# Nanobody variants against a metal-sensitive transcriptional regulator

The starting design is a 116-residue nanobody that sits against helices of a metal-sensitive transcriptional regulator, touching them with all three CDR loops and part of its framework.

Target sequence: MAPEQEQQGSETMAGKHGYSDDKQKHLNRLRRIEGQIRGLQRMVEDDQYCIDVLTQTSAVNKALRSFALSMLDEHLKHCVAHAVANGGDEADEKVREASDAIARLVRS

Starting nanobody: EVQLVESGGGLVQPGRSLTLSCAASGFTLDDAYMGWYRQAPGKQRELVAAIRIKISAYADSVKGRFTISRDNAKNSIYLQMNSLRPEDTALYYCAAYLWSTGIDYWGQGTQVTVSS

Predicted starting complex, target first:
């Protein structure tokens, strides 16, 4: 079951959702975070000291937050550029979505 | 060295307006999410407003009354507070989150008291 539309891979139409300009950089950050999580798994398997595990957990949380805010920043730049160029109700809705995302991410 | 210096707090009557300022140094506003938070005695600190580039976000309790803005030339953000209410009484903090470092920076706070 494939409920989703399939994107053609090598298309150059980046920017559909406002974060695609540096897709590979985002993926590299996620791979680094994936490695950190695998490191946490090994620490738990090896019965490492709880405080050391919590320290690494905090590092992973910080990396995820940094990734999320960086991706949102790229999206905000796209939303501003689109609103300047086009305006309209669709642009206003995307700005409102971005505003809500800012509030959620900086609150935590 | 990152510093955030708030100013503009004071005692005002309900229904009046006040503008808070926050001067940032040690980074440029383009590198950060900026915000205003407030903390009343015995309460947890809460987000009031945040801004990135030209997009702003507000707590529900202040929407329509408060406006956050930024001035890149002065490396500063502002909080225009209109129609002030006693429940807006709090210590207001400027905050910056630099996602490249993942560090939150806070000012010392400026007191706003809304009372007859």
């Amino acid at each position: 079951m494939a409920p989703e539309q399939e994107q053609q891979g090598s298309e150059t139409m980046a920017g559909k959702h406002g974060y695609s300009d540096d897709k590979q950089k985002h993926l590299n950050r996620l791979r680094r975070i994936e490695g950190q999580i695998r490191g946490l798994q090994r620490m738990v398997e090896d019965d490492q000291y709880c405080i050391d595990v919590l320290t690494q957990t905090s590092a992973v949380n910080k990396a995820l937050r940094s990734f999320a805010l960086s991706m949102l920043d790229e999206h905000l730049k796209h939303c501003v550029a689109h609103a300047v160029a086009n305006g309209g109700d669709e642009a206003d809705e995307k700005v409102r979505e971005a505003s809500d995302a800012i509030a959620r991410l900086v609150r935590s | 060295e990152v510093q955030l210096v708030e100013s503009g707090g004071g005692l005002v009557q309900p229904g009046r307006s006040l503008t808070l300022s926050c001067a940032a140094s040690g980074f440029t506003l383009d590198d950060a999410y900026m915000g205003w938070y407030r903390q009343a005695p015995g309460k947890q600190r809460e987000l009031v407003a945040a801004i990135r580039i030209k997009i702003s976000a507000y707590a529900d309790s202040v929407k329509g009354r408060f406006t956050i803005s930024r001035d890149n030339a002065k490396n500063s953000i502002y909080l225009q507070m209109n129609s002030l209410r006693p429940e807006d009484t709090a210590l207001y903090y400027c905050a910056a989150y630099l996602w490249s470092t993942g560090i939150d920076y806070w000012g010392q706070g400026t007191q706003v008291t809304v009372s007859s």

CDR3 lies near target Arg65 and Ser66, CDR1 over Leu69 and its neighbours, and CDR2 across Leu76 and Ile102, while the framework meets Val106. Numbering is sequential along each chain and follows no antibody scheme. Nothing here was measured: structures and effects on binding are all computed. Each step changes the incumbent, the best nanobody so far.

## Tyr33Val/Tyr97Leu

Tyr33 in CDR1 hydrogen-bonds to the backbone of target Leu69 and Asp73 amid Leu72, Leu76, Ile102 and Val106. Tyr97 in CDR3 rests on target Arg65 and Leu69. What happens when both become aliphatic?

Predicted affinity decreases, and the start remains the incumbent. The variant has no reliable placement, so contacts cannot apportion the loss.

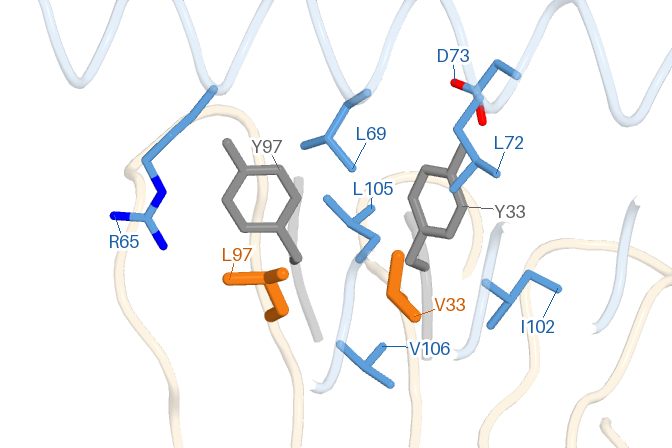
Tyr33Val/Tyr97Leu near target Arg65, Leu69 and Asp73, with old side chains gray, new ones orange and target residues blue. Dashes in these pictures mark polar contacts in a single prediction; the text follows the consensus of the predictions, so the two can differ.

## Ala50Tyr/Ser56His

In CDR2, Ala50 grazes target Ile102 and Val106, and the Ser56 backbone bonds to target Ser99. How do two rings fare here?

They decrease predicted affinity and are dropped. The binding arrangement is uncertain; crowding is one possible cause.

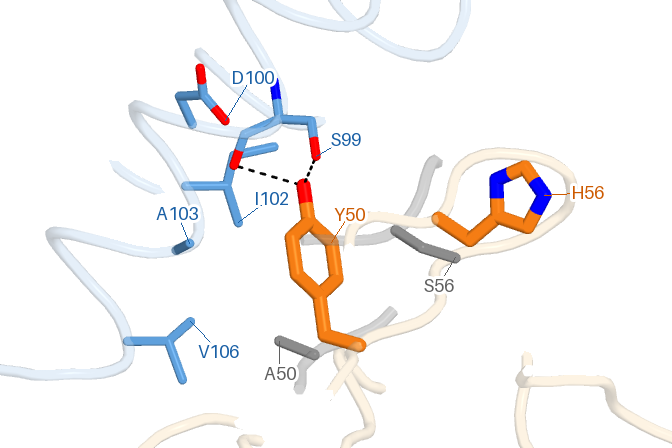
Ala50Tyr/Ser56His near target Ser99, Ile102 and Val106.

## Tyr33Leu

Can leucine stand in for Tyr33, which combines hydrophobic packing with bonds to the target backbone?

Predicted affinity decreases, so tyrosine stays. No dependable complex emerges, suggesting that hydrophobicity alone is insufficient here.

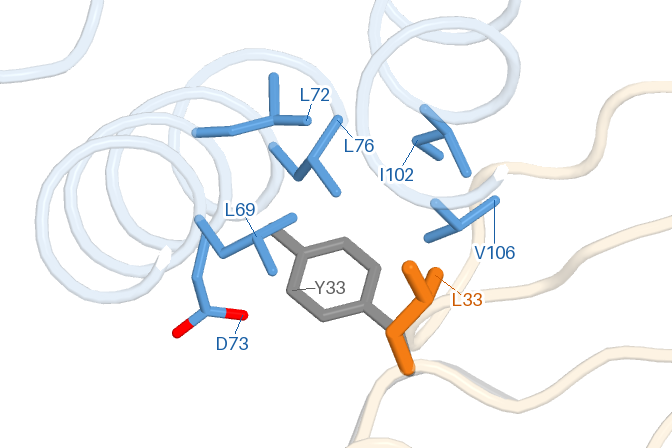
Tyr33Leu laid onto the incumbent's pose, near target Leu69 and Asp73.

## Tyr97Leu/Ile103Asp

Tyr97 leans on target Arg65 and Leu69, while Ile103, also in CDR3, brushes target Lys62. What do leucine and an acid do in their places?

Predicted affinity increases, and this variant becomes the incumbent. Leu97 keeps both partners and adds target Val106, while Asp103 forms a salt bridge with target Lys62. Binder Ser100 gains a backbone hydrogen bond to target Ser66. Better fit and charge pairing may both contribute.

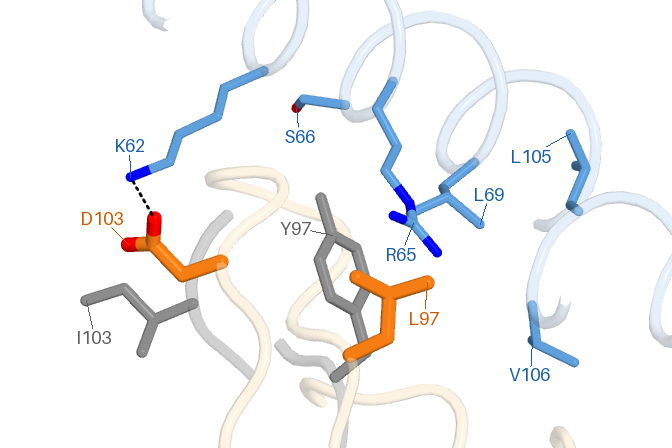
Tyr97Leu/Ile103Asp near target Lys62, Arg65, Leu69 and Val106.

## Ile53Ser

Ile53 in CDR2 now only skims target Asp73, Leu76, Lys77 and Val80. Does a small polar replacement matter?

Predicted affinity is about unchanged, and the incumbent stands. Serine makes no lasting contact, so those glancing touches probably contributed little.

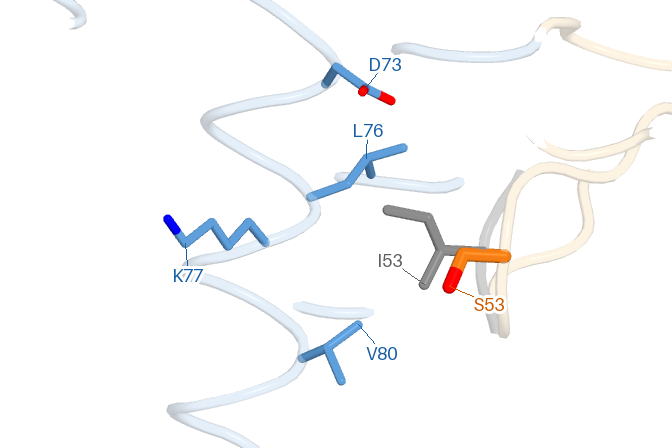
Ile53Ser near target Leu76, Lys77 and Val80.

## Tyr33Trp/Leu97Val

Tyr33 bonds to the target backbone, and both it and Leu97 touch target Leu69 and Val106. What if the first grows and the second shrinks?

A large decrease in predicted affinity rules the pair out. The complex cannot be modelled confidently. Tryptophan lacks the hydroxyl and valine has less reach, so either could be responsible.

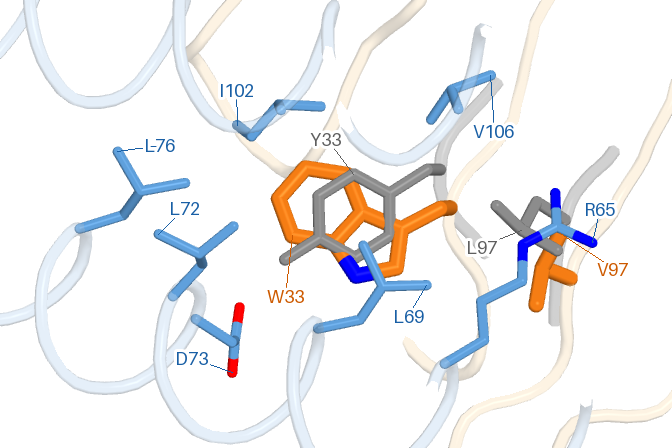
Tyr33Trp/Leu97Val near target Arg65, Leu69 and Val106.

## Tyr33Asp/Ala50Val

Target Ile102 and Val106 meet Tyr33 closely and Ala50 lightly. How do aspartate and valine suit this patch?

Predicted affinity decreases sharply, and neither is kept. The variant finds no trustworthy position, plausibly because burying a charge among hydrophobic side chains is costly.

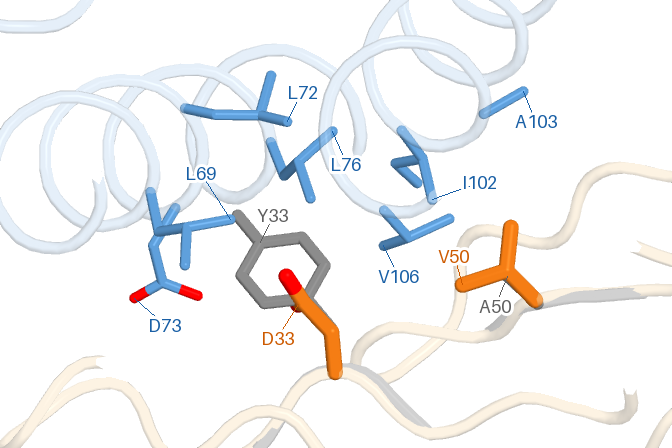
Tyr33Asp/Ala50Val laid onto the incumbent's pose, near target Leu69, Ile102 and Val106.

## Leu97Tyr

Leu97 touches target Arg65, Leu69 and Val106. What follows if tyrosine returns while binder Asp103 remains?

The reversal decreases predicted affinity, so leucine stays. Tyrosine still touches target Arg65 and Val106, even bonding to the latter's backbone, but loses Leu69. The binder's Ser100 hydrogen bond also disappears. This single change shows that leucine contributes in its own right, perhaps by fitting the helical surface better.

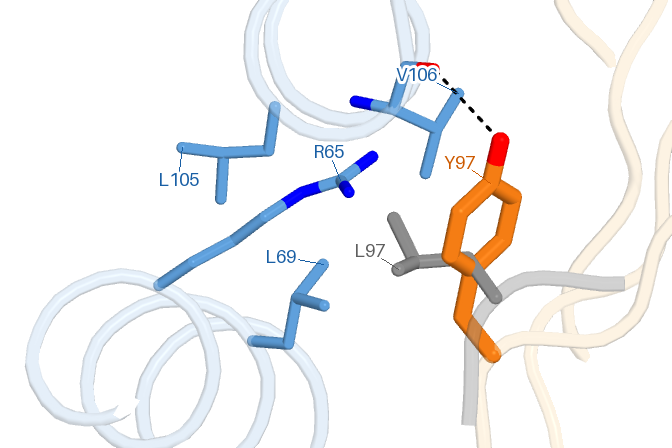
Leu97Tyr near target Arg65, Leu69 and Val106.

## Ala50Val/Thr101Trp

Ala50 just reaches target Ile102 and Val106, and Thr101 in CDR3 grazes target Lys62 and Ser66. What does added bulk at both do?

It leaves predicted affinity about level, and the incumbent holds. Val50 settles against both neighbours, Trp101 finds no steady partner, and other contacts come and go. Valine's apparent tolerance here points to aspartate as the main problem in Tyr33Asp/Ala50Val.

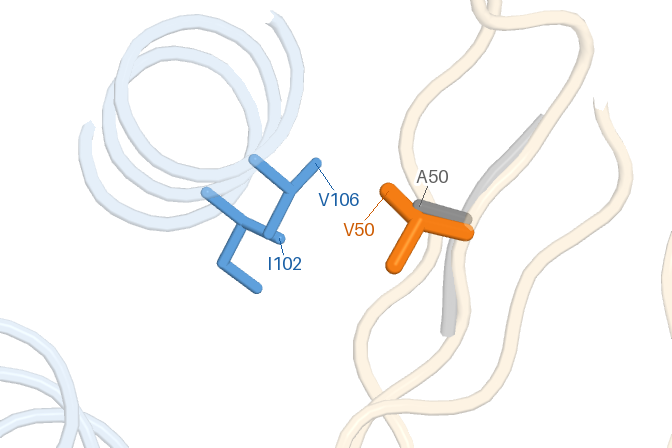
Ala50Val near target Ile102 and Val106.

## Trp99Gln/Gly102Gln

In CDR3, Trp99 covers target Leu69 and Ser70 and bonds through its backbone to Ser66. Binder Gly102 scarcely meets target Lys62, Arg65 and Ser66. How do two glutamines compare?

Predicted affinity decreases, and the pair is discarded. Gln99 hydrogen-bonds to target Asp73, and Gln102 to the backbone of target Lys62 and Ser66. However, binder Tyr33 trades both backbone bonds for one to the target Asp73 side chain, and Leu97 loses target Val106. The new bonds may not repay that disturbance.

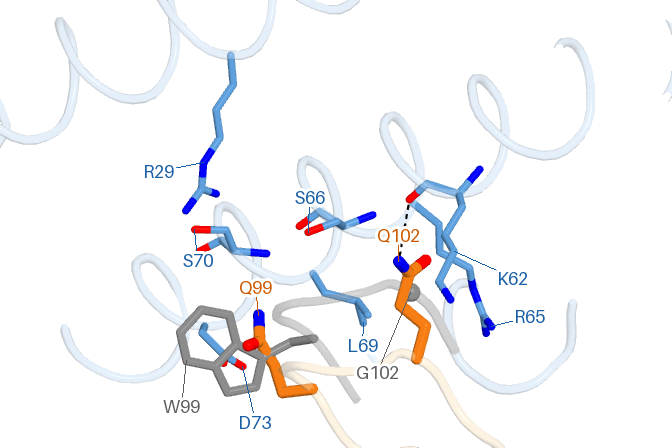
Trp99Gln/Gly102Gln near target Lys62, Ser66 and Asp73.

## Arg52Thr/Gly102Tyr

Arg52 in CDR2 forms a salt bridge with target Asp73 and lies against Leu76; binder Gly102 skirts target Lys62, Arg65 and Ser66. What comes of threonine and tyrosine here?

Predicted affinity decreases greatly, leaving the incumbent in place. No convincing complex forms in the model. Removing the salt bridge, crowding CDR3, or both could explain it.

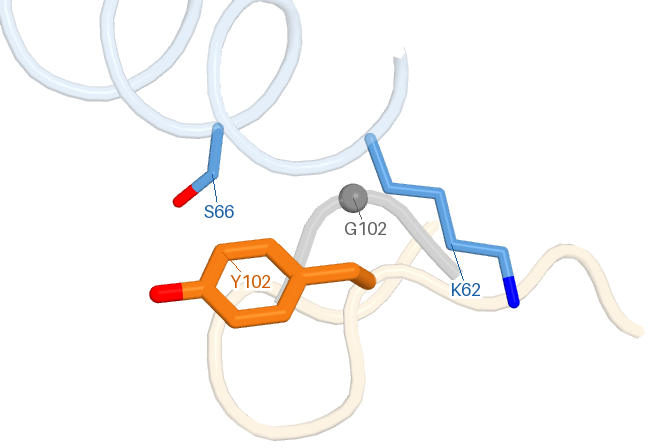
Gly102Tyr laid onto the incumbent's pose, near target Lys62 and Ser66.

## Tyr33Ile/Trp99Phe

Tyr33 and Trp99 share target Leu69, with tyrosine also bonding to its backbone. Can smaller hydrophobic residues serve?

The result is a decrease in predicted affinity, and neither carries forward. Phe99 keeps the backbone bond to target Ser66 and touches Leu69 and Asp73. Binder Ile33 reaches only target Leu69 and Val106, without hydrogen bonds, making it the likelier cause.

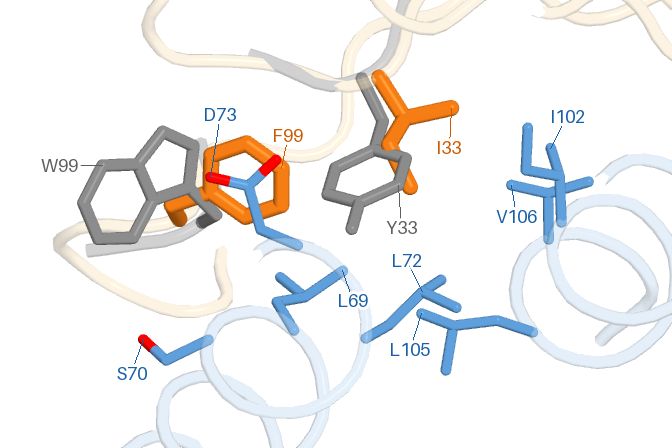
Tyr33Ile/Trp99Phe near target Leu69, Asp73 and Val106.

## Ser56Gly/Gly102Ala

Ser56 holds target Ser99 through its backbone, and Gly102 lightly meets target Lys62, Arg65 and Ser66. What if one loses its side chain and the other gains a methyl?

Together they increase predicted affinity, giving a new incumbent. Gly56 preserves the hydrogen bond, Ala102 nestles against all three neighbours, and binder Ile53 closes on target Leu76 and Lys77. The methyl may fill a gap while glycine lets CDR2 adjust, though their effects are not separated.

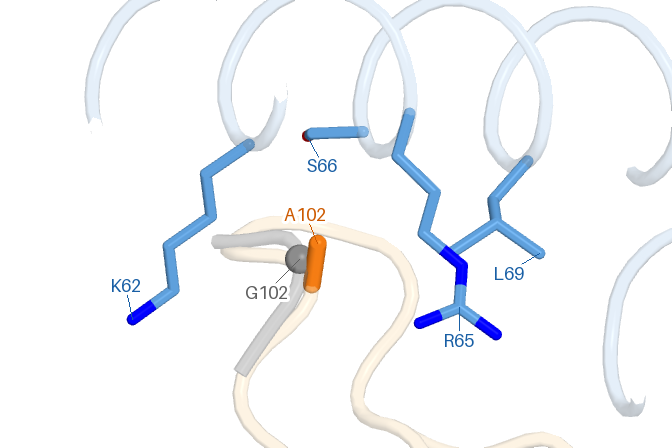
Gly102Ala near target Lys62, Arg65 and Ser66.

## Tyr33Val

Tyr33 still makes its two backbone bonds and touches target Leu69, Leu72, Ile102 and Val106. How does valine alone perform in this setting?

Predicted affinity decreases steeply, so tyrosine is retained. Valine reaches only target Val106, and binder Ile53 loses its packing. The short side chain apparently cannot span the patch.

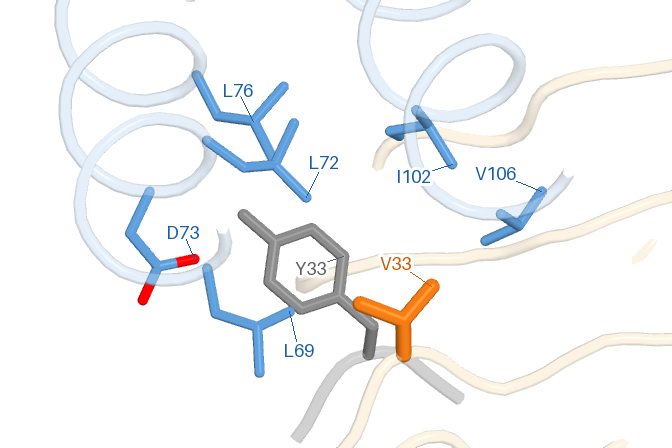
Tyr33Val near target Leu69, Asp73 and Val106.

## Trp99Met

Trp99 lies over target Leu69 and Ser70, its backbone bonded to Ser66. What happens when a flexible chain replaces the rings?

Predicted affinity increases, and methionine joins the incumbent. It keeps the backbone bond and rests on target Leu69 and Asp73, while binder Asp104 regains the starting design's salt bridge with target Arg65. A slimmer hydrophobic residue may let CDR3 seat better.

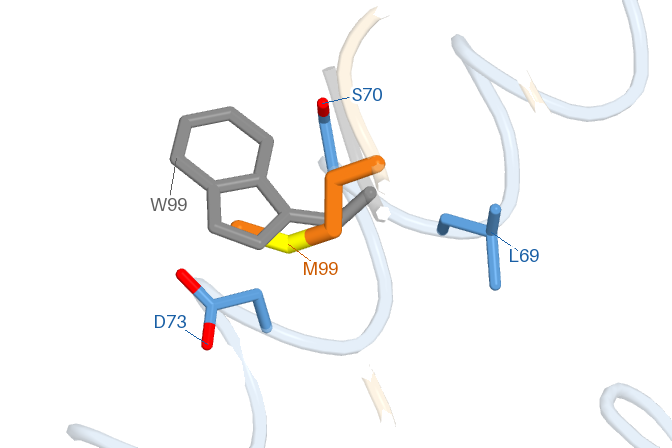
Trp99Met near target Leu69, Ser70 and Asp73.

## Ala50Phe

Ala50 now sits against target Val106. What does adding a phenyl ring do?

It brings a large decrease in predicted affinity and is rejected. Phe50 contacts target Ser99 and Ile102 instead, and the binder's Asp104 salt bridge breaks. The ring probably needs enough room to shift the nanobody.

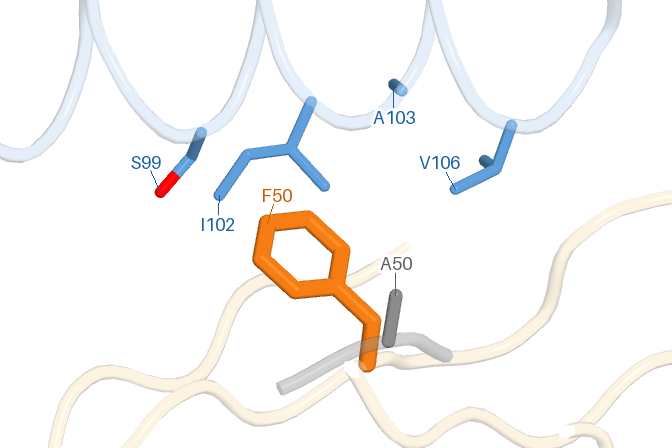
Ala50Phe near target Ser99, Ile102 and Val106.

## Tyr33Ile/Gly56Thr

Tyr33 bonds to the backbone of target Leu69 and Asp73, and Gly56 to target Ser99. How do two β-branched residues fare?

Predicted affinity decreases strongly, and the incumbent remains. Thr56 keeps its backbone bond, but Ile33 touches only target Val106, and binder Ile53 and Leu97 lose contacts. The resemblance to Tyr33Val implicates the missing tyrosine, although threonine may add to the loss.

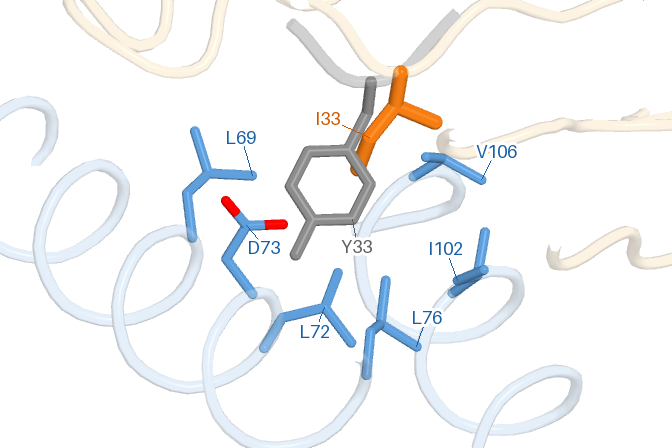
Tyr33Ile near target Leu69, Asp73 and Val106.

## The resulting design and the target's preferences

The best design overall is Ser56Gly/Tyr97Leu/Trp99Met/Gly102Ala/Ile103Asp, with a confidently modelled interface and far higher predicted affinity than the start.

Final nanobody: EVQLVESGGGLVQPGRSLTLSCAASGFTLDDAYMGWYRQAPGKQRELVAAIRIKIGAYADSVKGRFTISRDNAKNSIYLQMNSLRPEDTALYYCAALLMSTADDYWGQGTQVTVSS

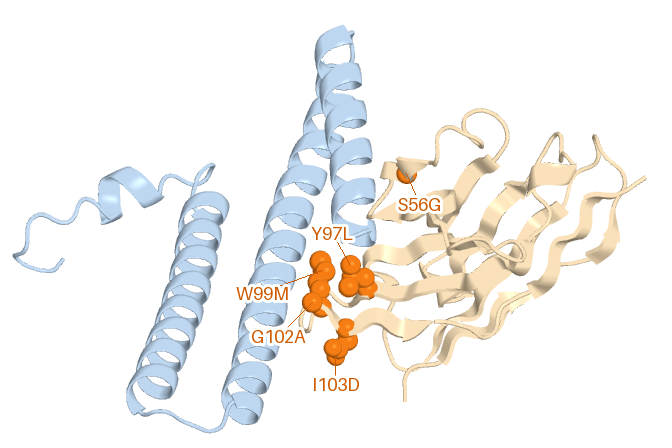
The whole final complex, with the target pale blue, the binder pale orange and side chains that differ from the start as orange spheres.

The predictions favor a binder that covers the hydrophobic patch around target Leu69, Ile102 and Val106. Binder Tyr33 is central, supplying a ring for packing and a hydroxyl for the target backbone; every variant replacing it fares worse. Beside it, leucine is preferred to tyrosine at binder position 97, and methionine to tryptophan at 99. Binder Tyr37, Leu47, Ile55 and Ala57 extend the interface but are untested.

Around that core, the favored design pairs charges: binder Arg52, Asp103 and Asp104 meet target Asp73, Lys62 and Arg65, respectively, though no step isolates these pairs. It also keeps binder positions 50, 56 and 102 small, with alanine, glycine and alanine. Positions 53 and 101 appear more tolerant.

The predictions argue against aromatic residues at binder position 50 and, less certainly, large ones at 102 or the loss of Arg52. They also discourage adding hydrogen bonds at the expense of the contacts made by Tyr33 and Leu97.